# Building a Better Interface on a TIGR03085 Family Protein

The target is a TIGR03085 family protein from Mycobacteriales, and its binding site poses a mixed chemical problem. Greasy side chains (target L10, F13, F14 and L36) lie among charged ones: arginines R5, R21, R29, R42 and R46, and acids E12, D19 and D31. A binder has to cover the first group without mishandling the second.

Target sequence: MPWVRSFASLSEFFVHHEDVRRANRLGPRDDLTPALENALWRNVQRGSRFLSRRIDEVGLDIVWRGTQQRITVRTGDPVAELNGSPGELLLYLFGRQAAAQVAVSGPQAAVDAVRNARFGM

The starting binder is a 67-residue minibinder. Its helix 1 and helix 3 make most of the contacts, with a loop residue, M22, adding a few more.

Starting binder sequence: SEEEERLLKELSKSFIEDLKKMPGVSEETIRRFSELSPKEALEVLKEAERNYPDNPVEGYEIVLRNR

The two are predicted to dock like this:
């Protein structure tokens, strides 16, 4: 499946490079082109349901910070929101929650469910 | 796709610049990384993280040396 392979290659390439960068005390990238940032966002859209599949009982929305672009990943009540740039959101969804600069908001039960969940492949 | 391939090359190029800034990374390691395809580079990074999780940069150099 070419699109599945394409998603995995770019996403894993980005995430594994960020693992090395964050281990060497580099922060979030400030050098992403619009094309790359949009591609990472598309991969957030494509992968977020699978990568967040272990969340139960609560809803989840994902927001590209500073834009009106929003994904309803799971419906539910209450709902937590992840807010960040596409690269940070992808990093969070791949289980690098401590390194990723993503805001988690919503009613406390939803926030706790997201914070306790194991994200990633 | 052609777009994804271009984007992977952009990321590879950016990562090479990051490597030049990291202490302890040799110029030979940078050269060898620049010769890898994006797919080869990804496999090296994944192997380094898997086998040397506490120091993936050093693991990266070991994995490249052994290829």
């Amino acid at each position: 499946m070419p699109w599945v392979r394409s998603f995995a290659s770019l996403s894993e390439f980005f995430v594994h490079h960020e693992d090395v960068r964050r281990a060497n005390r580099l922060g979030p990238r400030d050098d992403l082109t619009p094309a790359l940032e949009n591609a990472l966002w598309r991969n957030v859209q494509r992968g977020s349901r699978f990568l967040s599949r272990r969340i139960d009982e609560v809803g989840l929305d994902i927001v590209w910070r500073g834009t009106q672009q929003r994904i309803t990943v799971r419906t539910g009540d209450p709902v937590a929101e992840l807010n960040g740039s596409p690269g940070e959101l992808l990093l969070y969804l791949f289980g690098r929650q401590a390194a990723a600069q993503v805001a988690v908001s919503g009613p406390q039960a939803a926030v706790d469910a997201v914070r306790n969940a194991r994200f990633g492949m | 796709s052609e777009e994804e391939e271009r984007l992977l090359k952009e990321l590879s190029k950016s990562f090479i610049e990051d490597l030049k800034k990291m202490p302890g990374v040799s110029e030979e390691t940078i050269r060898r990384f620049s010769e890898l395809s994006p797919k080869e580079a990804l496999e090296v990074l994944k192997e380094a993280e898997r086998n040397y999780p506490d120091n993936p940069v050093e693991g990266y150099e070991i994995v490249l040396r052994n290829r």

Everything below, structures and outcomes alike, was computed by a structure prediction model rather than measured, and real binding may differ. Each candidate carried a few changes and was compared with the template, the best design so far.

## Helix 1 and its greasy and charged neighbors

What was modeled in the first candidate was E4→W + L42→A, and it appeared to impair binding to the target. The template stayed as it was. On helix 1, binder E4 had hydrogen-bonded to target S6 and to the backbone of L10; W4 instead packed on S6, L10 and A39. On helix 3, L42 had packed on target E12, F13 and H16, while A42 kept only F13. The lost greasy surface at position 42 may have mattered, but the two changes were not separated.

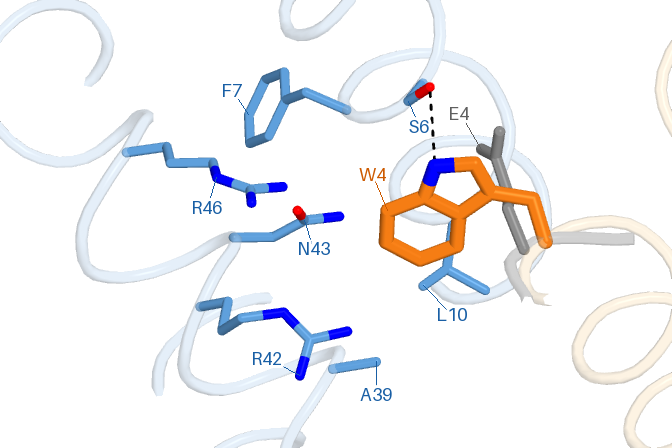
Close-up of E4→W, with the old side chain in gray, the new one in orange and target residues including S6, L10, A39 and R46 in blue. Throughout, dashed lines are the polar contacts of just the one model drawn; only those that persist from model to model count as bonds in the text.

If the binder took on E4→T + D18→Q + E49→Q, its engagement with the target was predicted to be preserved, at about the template's level, so the template did not change. T4 lost E4's hydrogen bonds and came only loosely near target V4 and S9. D18, near the end of helix 1, had formed salt bridges with target R21 and R29; Q18 kept R21 through a hydrogen bond and packing. On helix 3, E49 had sat close to the like-charged D19 of the target. Q49 still packed there and hydrogen-bonded to H16. Removing that repulsion may have offset losses elsewhere.

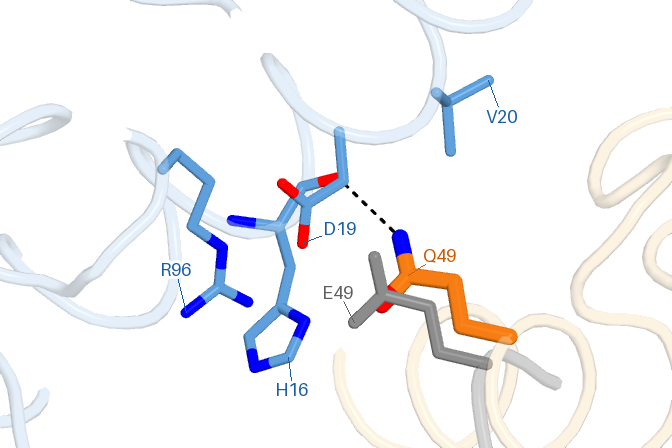
Close-up of E49→Q beside target H16, D19, V20 and R96.

Mutant L11→I + D18→E + E49→T came next; its modeled target binding was diminished, and the template was kept. I11 still packed on target F13, F14 and L36, and added L10. E18 held its salt bridge with R21 but lost the one with R29 and came close to the like-charged D31. T49 packed on H16 but no longer hydrogen-bonded to it or reached D19. Repulsion between E18 and D31 is one possible reason for the result, though the three changes came together.

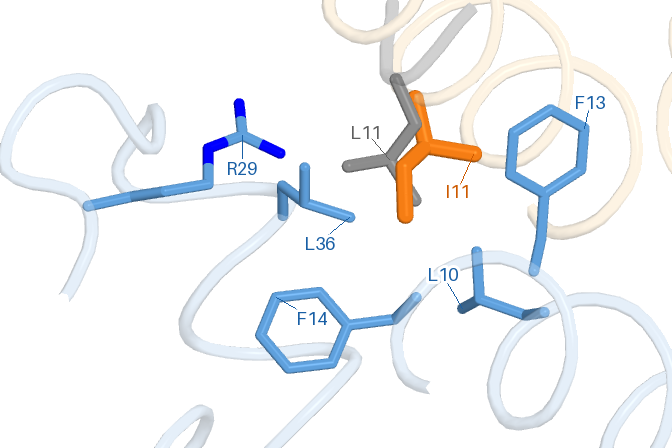
Close-up of L11→I with target L10, F13, F14, R29 and L36.

As for L8→F + M22→Q, the binder ended up binding worse by prediction, and the template held. F8, on helix 1, kept L8's packing on target L10 and F13 and added S9. In the loop after that helix, M22 had packed on target V20, R21 and N24, whereas Q22 made only slight contact with N24 and L26. Swapping a greasy side chain for a polar one at 22 plausibly cost packing, but F8 cannot be cleared of blame.

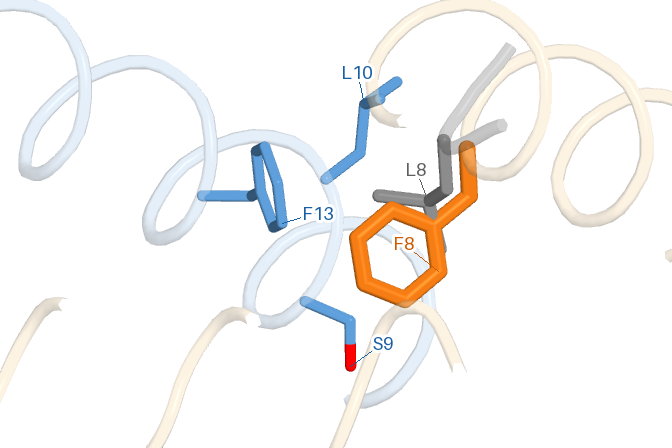
Close-up of L8→F with target S9, L10 and F13.

## Helix 3 and its outer edge

With S1→T + P38→K, binding was predicted to come out far weaker than for the template, which remained in place. Neither position offered much to explain this. Residue 1 had no steady target contact before or after, and residue 38, on helix 3, only grazed target F13 in both versions. Binder D18 lost its packing on R21, but that seems too little to account for so large a drop.

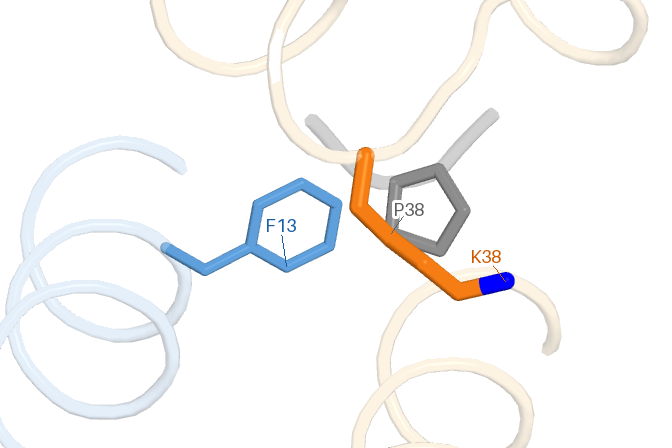
Close-up of P38→K near target F13.

What was modeled next was K39→Y + E49→Q, and it appeared to enhance binding to the target greatly. This candidate became the new template. K39, on helix 3, had made no steady target contact; Y39 packed on target R5 and S9. Q49 kept its packing on H16 and shed the negative charge near D19. An aromatic ring suits packing against an arginine, so Y39 is a reasonable source of the gain. E49→Q had brought no overall gain in its earlier combination, but neither change was tested alone.

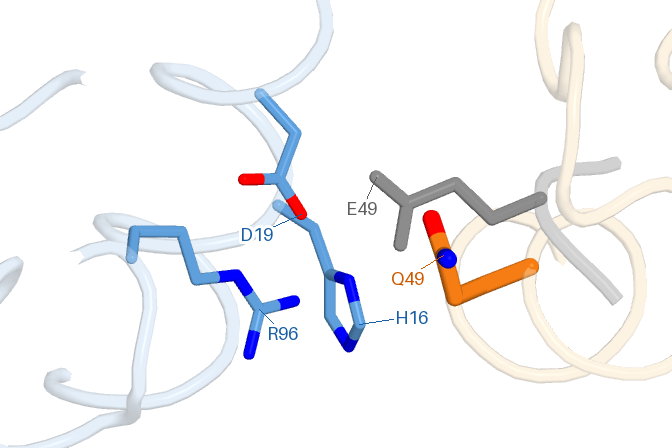
Close-up of E49→Q with target H16, D19 and R96.

If the new template took on S12→V + Q49→L, its engagement with the target was predicted to be badly impaired, and the changes were dropped. V12, on helix 1, still packed on target F13 as S12 had, and L49 still packed on H16 as Q49 had. Nearby, A41 lost its contact with F13 and V57 lost V20. These shifts are modest, and the contacts do not explain the size of the drop.

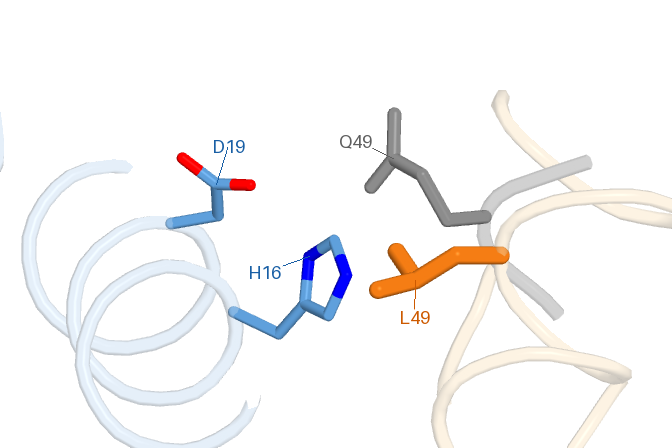
Close-up of Q49→L with target H16 and D19.

## The middle of helix 1

Mutant S14→A + F15→S + K46→I followed; its predicted target binding was strongly diminished, and the template was unchanged. A14 still hydrogen-bonded to target R29, now through its own backbone. S15 remained against F13 and H17, where F15 had packed. On helix 3, K46 had formed a salt bridge with target E12, while I46 packed on H16 instead. Serine's much smaller, polar side chain is a likely weakness beside F13, but the lost salt bridge may share the blame.

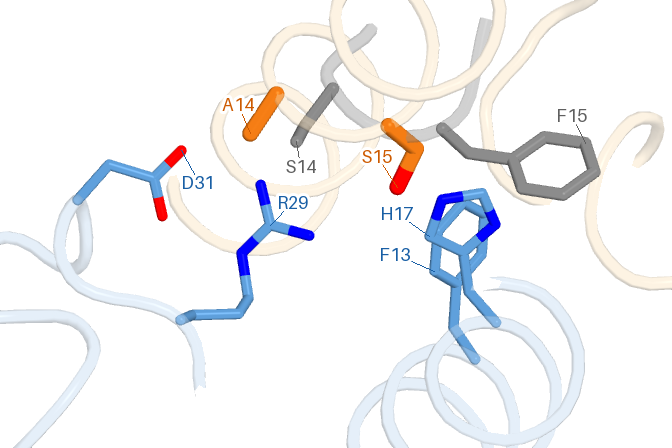
Close-up of S14→A and F15→S with target F13, H17, R29 and D31.

As for F15→L + A41→I, the binder ended up binding better by prediction, and this candidate became the template. L15 packed on target F13 and H17, just as F15 had. I41, on helix 3, packed on F13 as A41 had, and binder L7 gained contact with L10. Isoleucine's larger greasy side chain may cover F13 better than alanine's, though the gain cannot be assigned to either change alone.

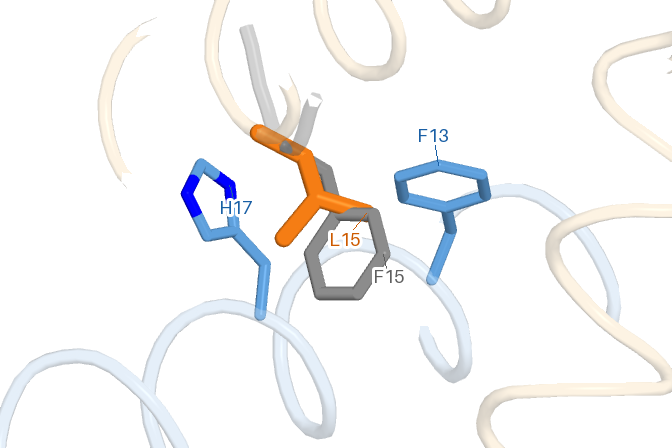
Close-up of F15→L with target F13 and H17.

With L15→R + D18→Q, binding was predicted to come out far weaker than for the template, so neither change was carried forward. R15 lost the packing on target F13 and kept only a faint contact with H17. Q18 held on to R21 by packing and a hydrogen bond, but gave up D18's salt bridge. A charged side chain in a greasy spot is the likelier problem, since D18→Q had earlier appeared in a candidate that held level.

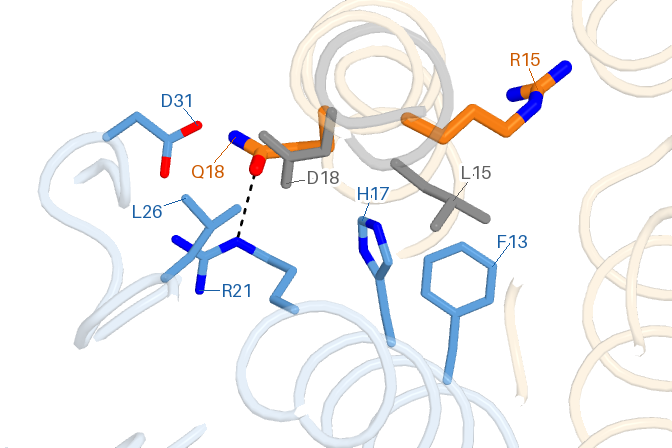
Close-up of L15→R and D18→Q with target F13, H17, R21, L26 and D31.

What was modeled after that was S12→V + S14→E, and it appeared to impair binding to the target; the template stayed. On paper the local contacts improved: V12 packed on target F13, which S12 had only grazed, and E14 replaced S14's hydrogen bond to R29 with a salt bridge. Elsewhere, binder L7 lost L10, E10 lost its hydrogen bond to T33, and D18 lost its packing on R21. Why the balance fell on the unfavorable side is not clear from the contacts.

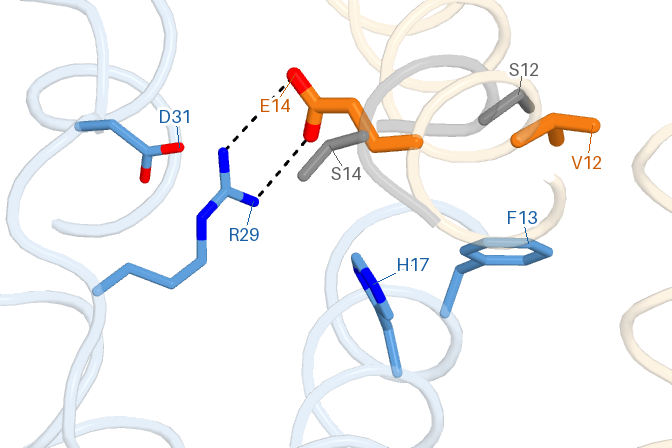
Close-up of S12→V and S14→E with target F13, H17, R29 and D31.

If the binder took on L11→Q + S14→A + Y60→F, its engagement with the target was predicted to be enhanced, and this candidate became the template. L11 had packed on target F13, F14 and L36; Q11 kept F13 and L36 and added a hydrogen bond to R29. A14 gave up S14's own hydrogen bond to R29. F60, on helix 4, merely brushed V20, as Y60 had. A polar side chain that can also pack suits this mixed spot, which may be why Q11 was tolerated or helpful. The three changes were not separated.

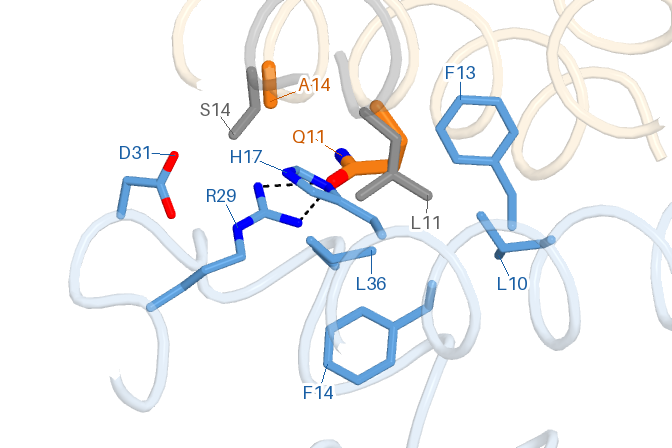
Close-up of L11→Q and S14→A with target residues including F13, F14, R29 and L36.

## Where helices 1 and 3 share the greasy patch

Mutant L7→I + L42→R was tried next; its predicted target binding was diminished, and the template was kept. I7 packed on target L10, A35 and L36 exactly as L7 had. R42 gained a salt bridge with E12 and hydrogen bonds to S9 and the backbone of A8, while still packing on F13. Yet its helix 3 neighbors lost ground: Y39 lost S9, L45 lost F13 and Q49 lost H16. The new polar contacts may not have repaid that lost packing.

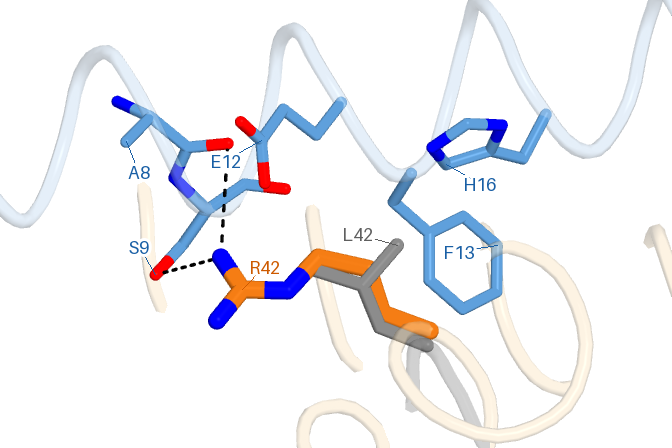
Close-up of L42→R with target A8, S9, E12, F13 and H16.

As for L7→I + L8→F + Y39→H, the binder ended up binding worse by prediction, and the template stood. I7 again matched L7's contacts. F8 kept target S9 and F13 but lost L10. H39 only skimmed R5 and S9, where Y39 had packed firmly. Histidine's smaller ring offers less surface to R5, a plausible contributor among three changes.

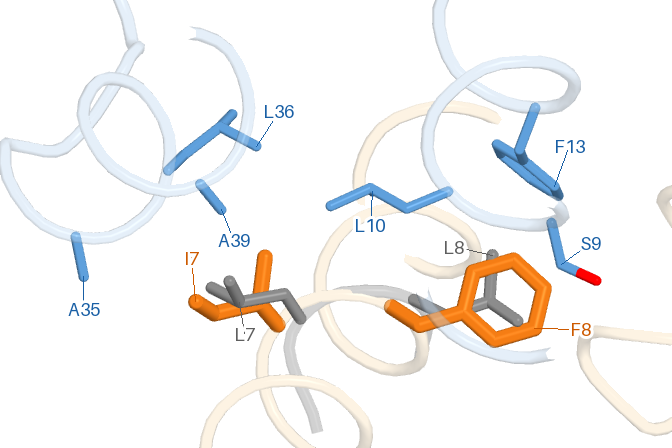
Close-up of L7→I and L8→F with target S9, L10, F13, A35, L36 and A39.

With Q11→N + L45→N, binding was predicted to come out about equal to the template's, so the template did not change. N11 kept every contact of Q11: packing on target F13 and L36, and the hydrogen bond to R29. On helix 3, L45 had packed on F13 and H16; N45 instead hydrogen-bonded to the backbone of H16. Binder L42 and Q49 gained contacts with H16, which may have balanced the lost greasy packing.

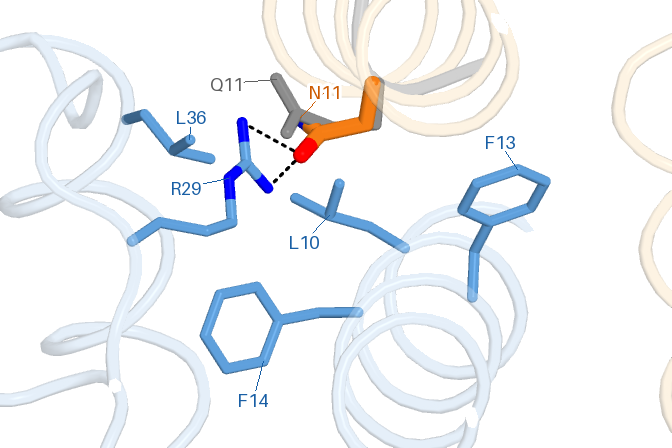
Close-up of Q11→N with target L10, F13, F14, R29 and L36.

## The ends of the interface

What was modeled here was D18→L + P56→M, and it appeared to impair binding to the target severely; the template remained. D18 had held target R21 with a salt bridge and touched H17, and P56, on helix 4, had packed on V20. In the prediction the binder settled in a different pose, with L18 on F13, F14 and L36, and M56 on F13 and H16. Losing the charge that paired with R21 may have helped unseat the original arrangement, but P56→M could also have done so.

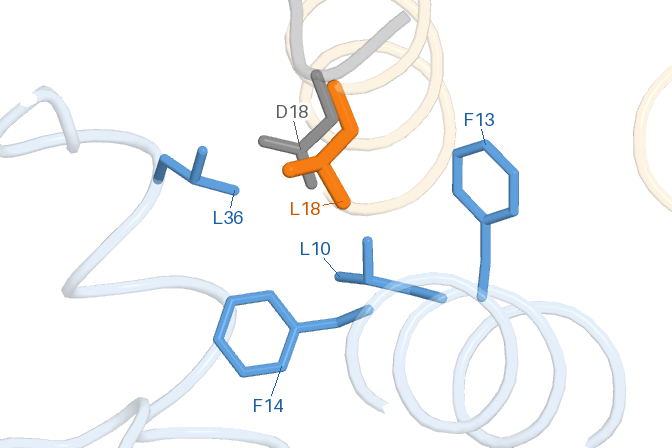
Close-up of D18→L, with the old binder laid onto the new pose, near target L10, F13, F14 and L36.

If the binder took on E3→K + E4→D + L7→I, its engagement with the target was predicted to be preserved, level with the template, which stayed in place. At the start of helix 1, E3 had paired with target R42 and E4 with R46. K3 now sat near the like-charged R42, and the shorter D4 only grazed S6 and R42. I7 kept L10 and A35 but lost L36. These salt bridges therefore look less essential than their charges suggest, at least in this combination.

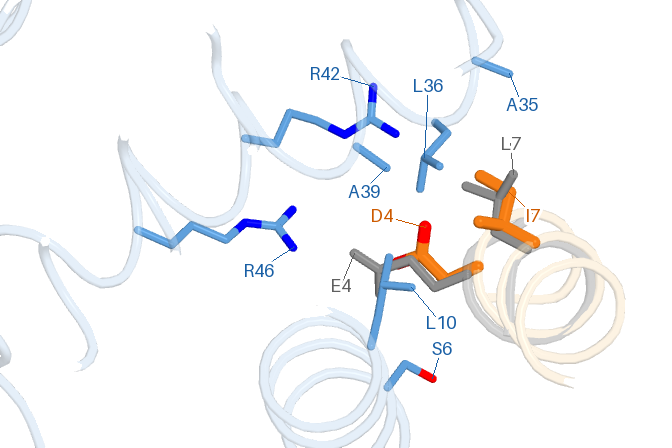
Close-up of E4→D and L7→I with target residues including S6, L10, L36, R42 and R46.

## The whole complex

The best design overall was the template that emerged from L11→Q + S14→A + Y60→F, built on K39→Y + E49→Q and F15→L + A41→I. It was predicted to bind far better than the starting binder.

Final binder sequence: SEEEERLLKEQSKALIEDLKKMPGVSEETIRRFSELSPYEILEVLKEAQRNYPDNPVEGFEIVLRNR

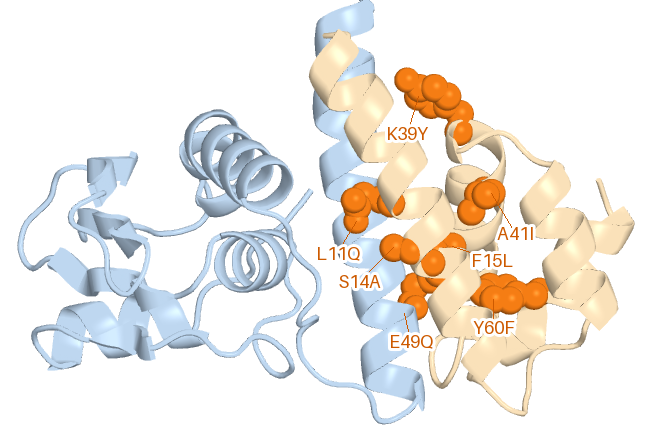
The whole final complex, with the target in pale blue, the binder in pale orange, and side chains that differ from the start as orange spheres.

## What this target wants from a binder

The predictions favor a greasy center facing target F13. Binder positions 15, 41 and 42 carry much of it. Leucine at 15 did well, while serine and arginine there appeared only in much weaker candidates. Isoleucine at 41 came with a gain. Leucine at 42 is best kept, since both alanine and arginine accompanied losses. Positions 7 and 8 also cover greasy surface. Isoleucine at 7 nearly reproduced leucine's contacts, whereas phenylalanine at 8 appeared only in weaker candidates.

Around that center, the predictions favor side chains matched to their charged neighbors. Tyrosine at 39, packed on target R5, accompanied the largest gain, and glutamine at 49 avoids placing a negative charge near D19. At 11, glutamine or asparagine can pack and still hydrogen-bond to R29. At 18, aspartate is the safest choice for R21. Glutamine was tolerated in one combination, and leucine came with a changed pose.

The things to avoid are charge against F13, like charges facing each other near D19 or D31, and valine at 12, which appeared only in weaker candidates for reasons the contacts leave open. The salt bridges at 3 and 4 seem negotiable. Most changes were tested in company, so these lessons are leads to test one at a time.